# Shaping a nanobody against a FluMu domain protein

The target is a Mu-like prophage FluMu N-terminal domain-containing protein from Acetobacteraceae.

Target sequence: MDTPEGKENMENGKPDDAKTGTPPKPKPAAKVLGHVLTKGHSIKLHEGDTVITCAEPGFMRAGMKHPHMKVHPKGSLTEEQLKMLRAEPKISVIEIGG

Starting nanobody (VHH): EVQVVESGGGLVQPGGSLRLSCAASGFTFSSNKNSMAWYRQAPGNQHERVAIILIVNIVVYPDSVKGRFTISRDNAKNTGYLQMNSLKSEDTAVYYCARSENGNYVSEEDYYWGQGTQVTVSS

Folding the sequences together gives this model.
């Protein structure tokens, strides 16, 4: 008859070893935010990724050719590259935070 | 002042469809700097983003709804939509529209939120 308040405790074995230490833990795997859909393609998007679009596919800027749209993994673009891309009218820099 | 109002929720059988609408005022969606997202929350769960549309009509969906939900917008009417097809009981939730004047960066703290509309998928 007693209705425990318990949401079941999640004692399922997690692959988390939070007990191992004081040192900073490795960065956890980036959270999947979903999929970007474009022209019959589906591209997985993680937290921290940057989506770069270009009005003129093939345009060169920041040391690379730009397709119409590309998902760049977190950390794959330098701050200098981002600064150059944000300043370029043909380029849109799209960031999706948490 | 900004207002965001959802509509179109209701009761539907599994496999059915609904179209949600998100009307805004005091906020112009026609700017290419705007974004809109749909979130849902079922009782006892954290909210979940189920669709977002960004500048240049970049759209993002999680695996749970990809292929079934379609986000769209009509900038002339300052209104966004969520077409939900092939609905499952797991889609039962309150659906919230979230709108931002920043289409290049998406953070929940920048959103204007609606009051929510209930979607119930049940036999």
């Amino acid at each position: 008859m007693d209705t425990p308040e318990g949401k079941e405790n999640m004692e399922n074995g997690k692959p988390d070893d939070a007990k191992t230490g004081t040192p900073p833990k490795p960065k956890p795997a980036a959270k999947v935010l979903g999929h970007v859909l474009t022209k019959g393609h589906s591209i997985k998007l993680h937290e921290g990724d940057t989506v770069i679009t270009c009005a003129e596919p093939g345009f060169m800027r920041a040391g690379m050719k730009h397709p119409h749209m590309k998902v760049h993994p977190k950390g794959s673009l330098t701050e200098e590259q981002l600064k150059m891309l944000r300043a370029e009218p043909k380029i849109s820099v799209i960031e999706i935070g948490g | 002042e900004v207002q965001v109002v959802e509509s179109g929720g209701g009761l539907v059988q599994p496999g059915g469809s609904l179209r949600l609408s998100c009307a805004a005022s005091g906020f112009t969606f026609s700017s290419n700097k705007n974004s809109m997202a749909w979130y849902r929350q079922a009782p006892g769960n954290q909210h979940e983003r189920v669709a977002i549309i960004l500048i240049v009509n970049i759209v993002v969906y999680p695996d749970s709804v990809k292929g079934r939900f379609t986000i769209s917008r009509d900038n002339a009417k300052n209104t966004g939509y969520l077409q939900m097809n092939s609905l499952k009981s797991e889609d039962t939730a309150v659906y919230y529209c979230a709108r931002s004047e920043n289409g290049n960066y998406v953070s929940e703290e920048d959103y204007y939120w609606g009051q929510g509309t209930q979607v119930t998928v049940s036999s």

The site lies mostly on strands and includes target residues L33 to L37, V51, T53 and S92 to I96, followed by a loop at G97. Numbering is sequential along each chain, without an antibody scheme.

All structures, and all gains or losses in binding, are computed rather than measured. Each step changes the template, meaning the best binder so far.

## Step 1: K33R, N57D, E108D

Binder residues K33 (CDR1), N57 (CDR2) and E108 (CDR3) make no lasting target contact. Do K33R, N57D and E108D together improve binding?

Prediction: No, binding stays about the same. The binder shifts, but none of the replacements engages the target. The template stands.

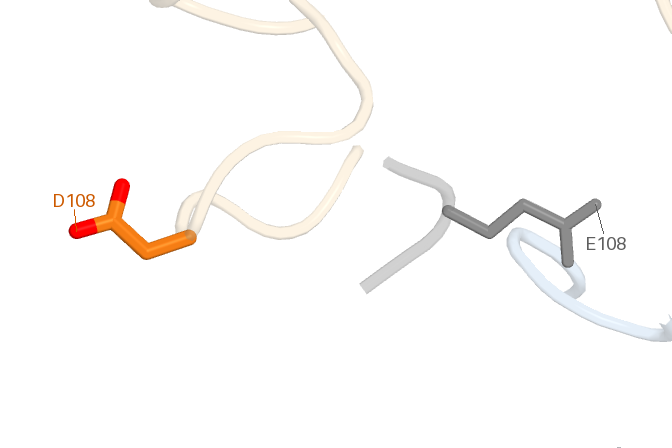
E108D, with no target residue near enough to draw; close-ups show old side chains gray, new ones orange and target residues blue. The close-ups each come from a single predicted structure, whose polar contacts are dashed; the text follows the consensus of the predictions, so the two can differ.

## Step 2: Y105R, Y111K

In CDR3, Y105 rests against target E95, while Y111 has no steady partner. Should Y105R with Y111K be considered a downgrade?

Prediction: No, an upgrade, and both are kept. R105 still lies against E95 as the binder repositions. A positive charge plausibly suits that acidic neighbour, but neither change can be credited alone.

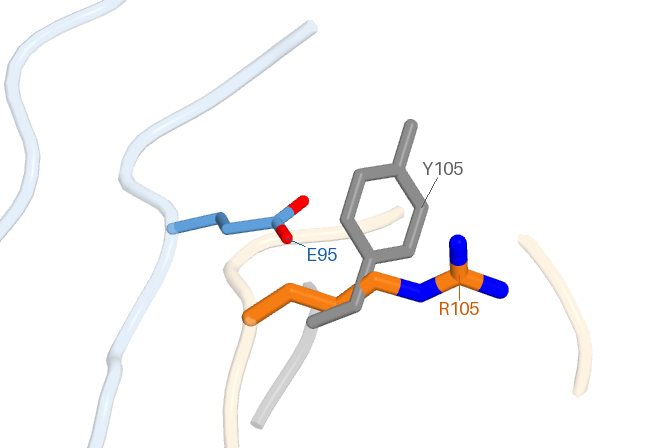
Y105R beside target E95.

## Step 3: V106L

The backbone of CDR3's V106 hydrogen-bonds to that of target E95. Is V106L better, worse or a tie?

Prediction: Better, so it joins the template. L106 keeps that bond, adds a backbone bond to target G97 and packs against I96. The longer hydrophobic side chain probably reaches I96 more easily.

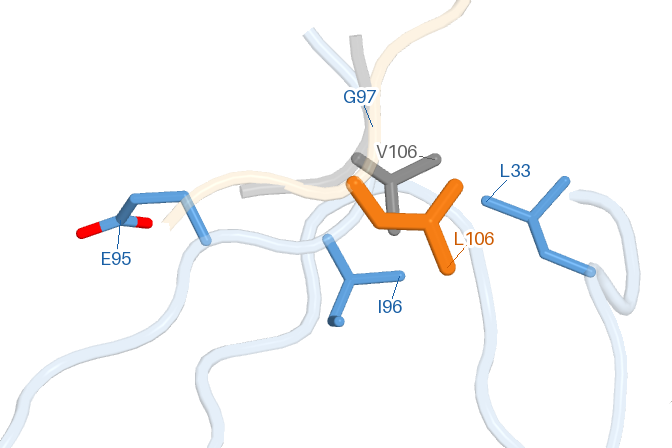
V106L with target L33, E95, I96 and G97.

## Step 4: R105H, L106R

Binder R105 touches target E95, and L106 holds the stretch from E95 to G97. What is the verdict on R105H with L106R?

Prediction: Strongly detrimental. H105 only grazes the strand, while R106 loses the backbone bonds and sits near target R86. Lost packing and charge repulsion may both contribute, though the two changes cannot be separated.

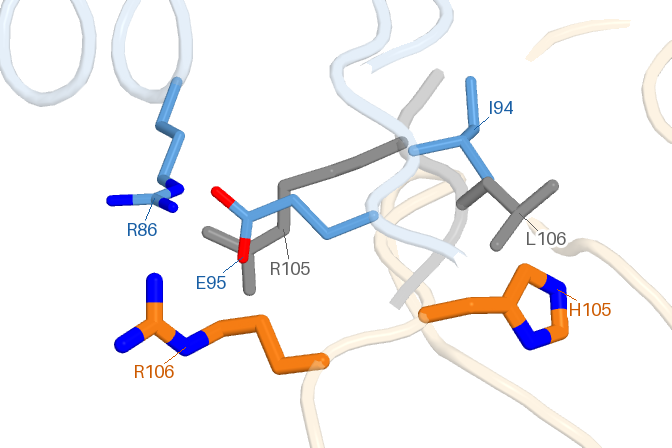
R105H and L106R with target R86, I94 and E95.

## Step 5: V60T

V60 in CDR2 nestles against target G34, H35 and L45. Does V60T make the nanobody bind better?

Prediction: No, it binds far worse. The variant cannot be placed reliably, so its contacts are unknown. Threonine resembles valine in shape, which suggests that its polar hydroxyl is poorly tolerated here.

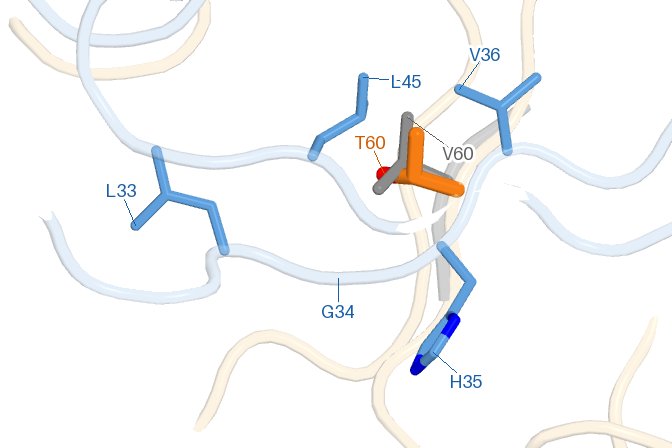
V60T overlaid on the template's pose, with target L33 to V36 and L45.

## Step 6: I58L

I58 in CDR2 contacts target V36, T53 and I94. Would I58L be a downgrade?

Prediction: No, essentially a lateral move, and the template keeps I58. Leucine retains V36 and I94 and trades T53 for V51, apparently an even exchange in this setting.

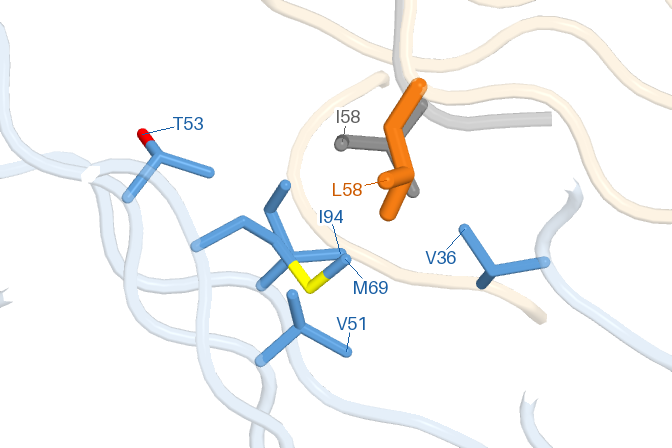
I58L among target V36, V51, T53, M69 and I94.

## Step 7: V56Y, I58P

CDR2's V56 brushes target T53 and S92, while I58 packs against V36, T53 and I94. Is V56Y with I58P better, worse or a tie?

Prediction: Worse, by a wide margin. Y56 reaches target T53, C54, A55 and H68, but P58 moves to T38 and M69, and binder N104 and R105 lose hold of target E95. Tyrosine's bulk, proline's rigidity or both may displace the binder.

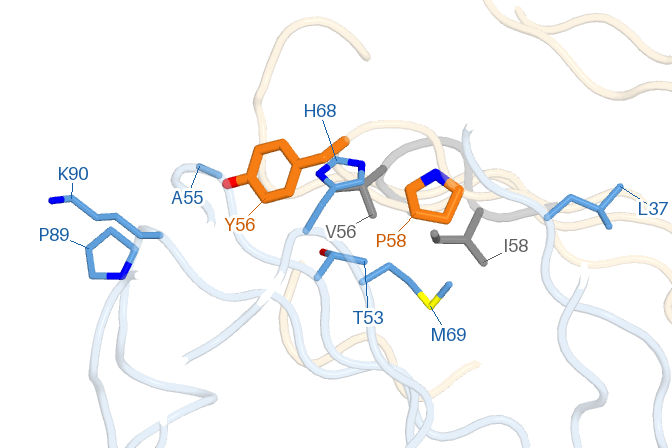
V56Y and I58P with target residues including T53, A55, H68 and M69.

## Step 8: N104M

N104 in CDR3 pairs backbone to backbone with target E95. What is the verdict on N104M?

Prediction: Highly detrimental, with no trustworthy bound arrangement. A backbone bond does not itself explain a side-chain preference, but asparagine may support the loop shape that the bond requires.

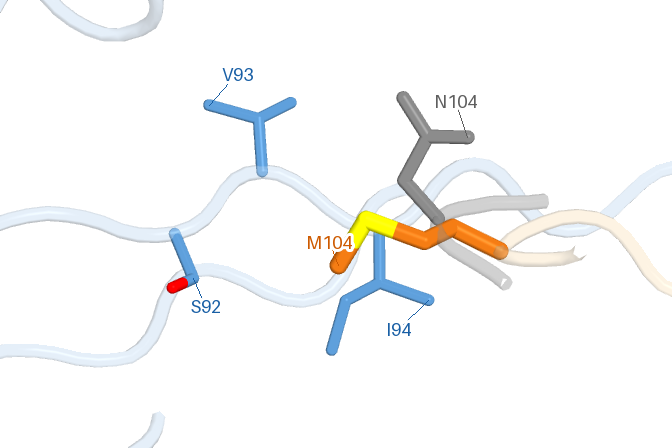
N104M with target S92, V93 and I94.

## Step 9: Y61N, E109D, D110E

CDR2's Y61 shares a backbone hydrogen bond with target H35 and leans on L37. CDR3's E109 and D110 have no stable contacts. Do Y61N, E109D and D110E raise binding?

Prediction: No, binding is roughly unchanged, and none is kept. N61 loses L37 but preserves the backbone bond, which needs no aromatic ring. Both acidic replacements remain unengaged.

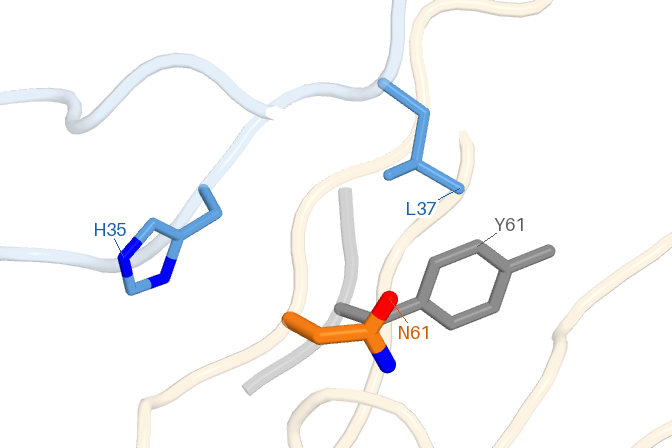
Y61N beside target H35 and L37.

## Step 10: L106E

Binder L106 packs against target I96 between backbone bonds to E95 and G97. Should L106E count as a downgrade?

Prediction: Yes, a large one. E106 only skims E95 and G97, and binder R105 also slips off E95. A carboxylate is probably a poor match for hydrophobic I96 and acidic E95.

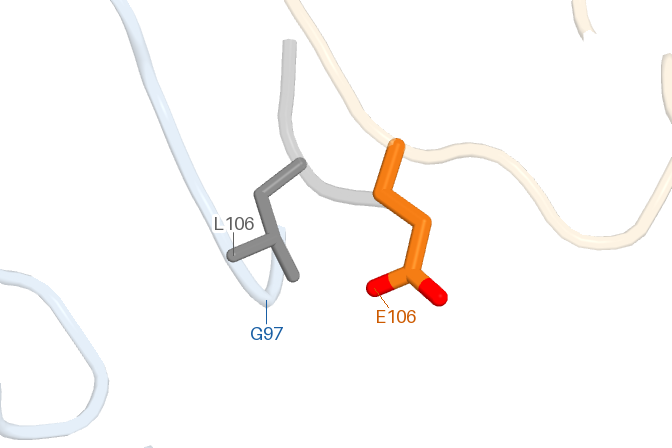
L106E near target G97.

## Step 11: N104A

The template's N104 makes its backbone bond to target E95. Is N104A better, worse or a tie?

Prediction: Much worse. A104 hardly meets E95, binder L106 leaves target I96, and CDR2's packing rearranges. Since small alanine and long methionine both fare badly, asparagine's polarity or backbone preferences may matter more than its size.

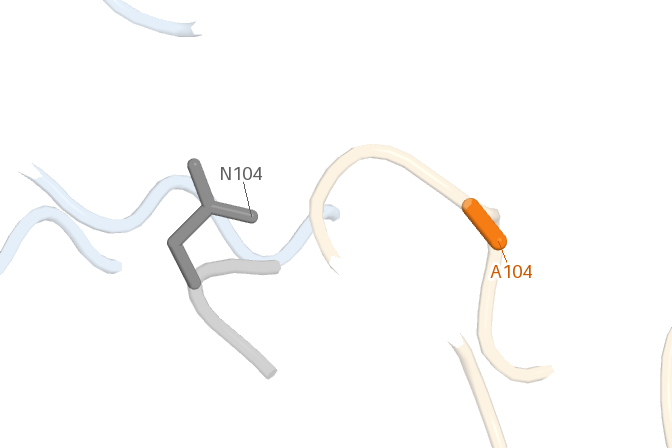
N104A, with no target residue close enough to show.

## Step 12: L106S

Binder L106 lies along target E95, I96 and G97. What is the verdict on L106S?

Prediction: Severely detrimental. S106 keeps no lasting contact, even through its backbone. Serine is uncharged, so the loss suggests that hydrophobic packing helps hold those backbone bonds in place.

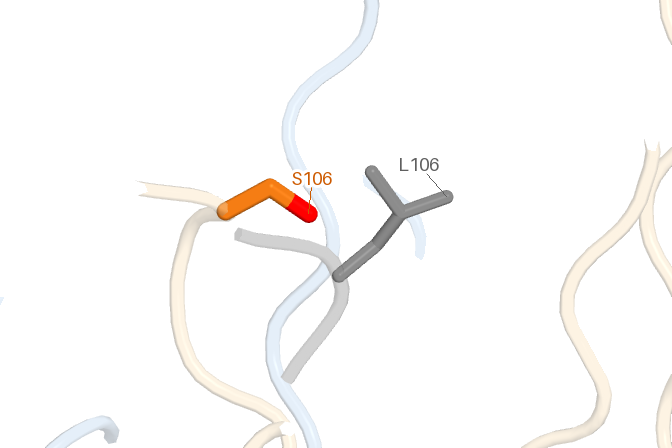
L106S, with no target residue within drawing range.

## Step 13: V56A, E108D, E109K

Binder V56 lightly touches target T53 and S92, while E108 and E109 lack steady partners. Do V56A, E108D and E109K improve binding?

Prediction: Yes, binding goes up, and all three enter the template. A56 settles against T53, while D108 and K109 form no lasting contacts. A closer fit at 56 or reduced negative charge on CDR3 could help, but neither is tested alone.

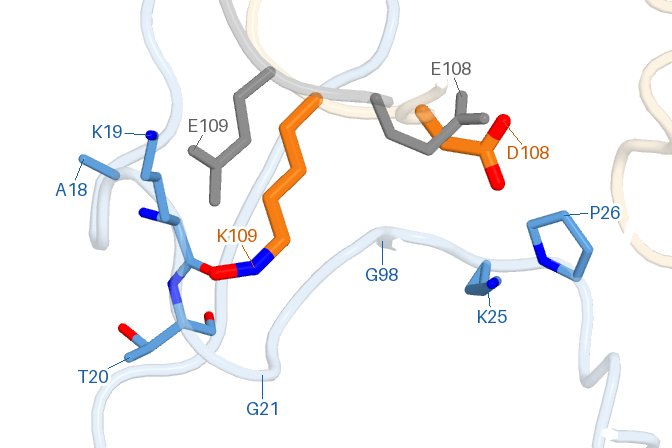
E108D and E109K with target A18 to G21, K25, P26 and G98.

## Step 14: Y61N

Binder Y61 still bonds to the backbone of target H35 and rests on L37. Is Y61N by itself a downgrade?

Prediction: Yes, a downgrade. The bond survives, but L37 loses contact with both this position and binder K66, and binder D63 stops packing against H35. The ring seems useful here, although its loss was tolerated in step 9, with other changes and an earlier template.

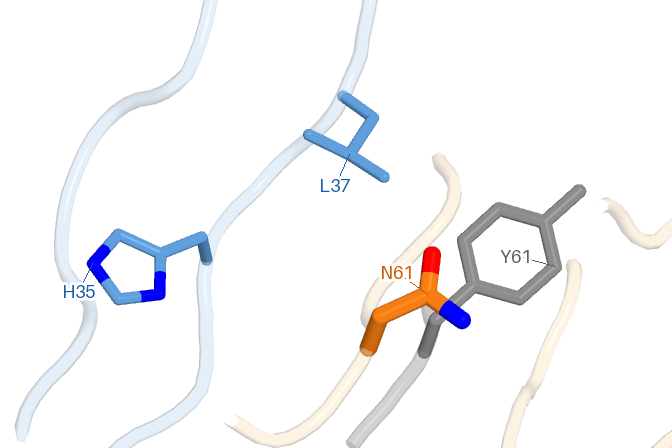
Y61N with target H35 and L37.

## Step 15: I58L

Binder I58 now touches target T53 and I94. On this template, is I58L better, worse or a tie?

Prediction: Better, and it is kept. L58 meets target V36, V51 and I94 without moving the binder. Isoleucine already reached V36 in step 6 but does not here, which may explain why the same change now helps.

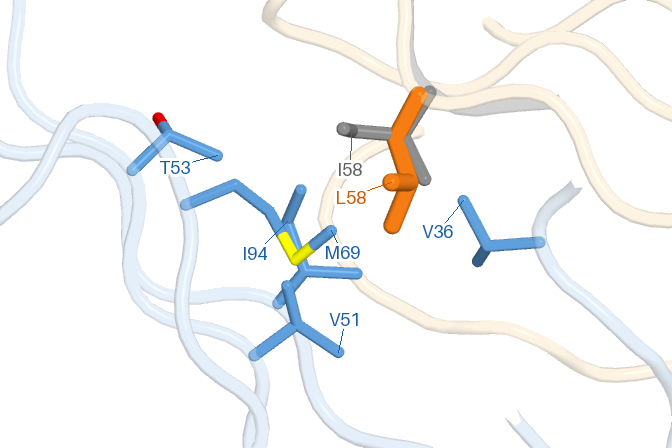
I58L with target V36, V51, T53, M69 and I94.

## Step 16: K109L

K109 in CDR3 has no consistent target contact. What is the verdict on K109L?

Prediction: Detrimental. L109 finds no partner either, and framework residue R49 loses its hydrogen bond to the backbone of target L33. Contacts at 109 do not explain the result, so the effect may be indirect.

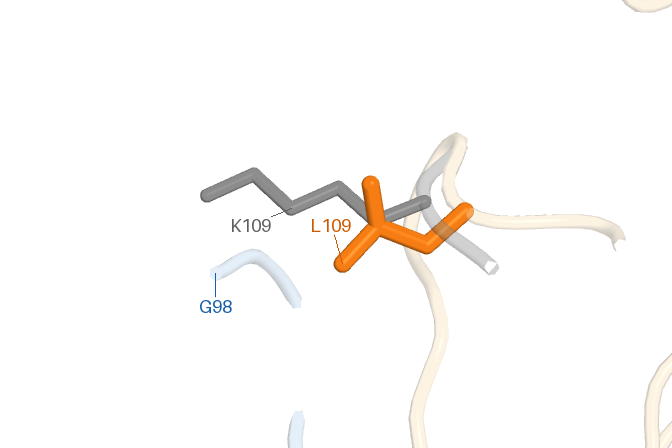
K109L near target G98.

## What the predictions favor

The best design comes from step 15 and is predicted to be far better than the start. It carries V56A, I58L, Y105R, V106L, E108D, E109K and Y111K.

Final sequence: EVQVVESGGGLVQPGGSLRLSCAASGFTFSSNKNSMAWYRQAPGNQHERVAIILIANLVVYPDSVKGRFTISRDNAKNTGYLQMNSLKSEDTAVYYCARSENGNRLSDKDKYWGQGTQVTVSS

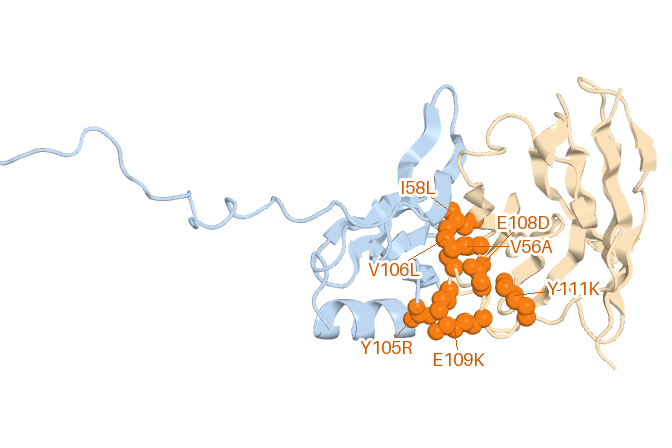
The final complex, with the target pale blue, the binder pale orange and changed side chains as orange spheres.

The predictions favor a binder that pairs its backbone with two target segments and supports each pairing with hydrophobic packing. In CDR2, Y61 bonds to target H35 and covers L37, valine at 60 meets L45, and leucine at 58 reaches V36, V51 and I94. In CDR3, asparagine at 104 and leucine at 106 hold target E95 to G97, with the leucine against I96.

Small A56 beside target T53 and positive R105 beside E95 also fit, though each arrived with other changes. Lysine is preferred to leucine at 109 despite lacking a steady partner.

The predictions argue against threonine at 60, alanine or methionine at 104, polar or charged side chains at 106, and tyrosine at 56 combined with proline at 58. Less consistently, they also disfavor giving up the aromatic ring at 61.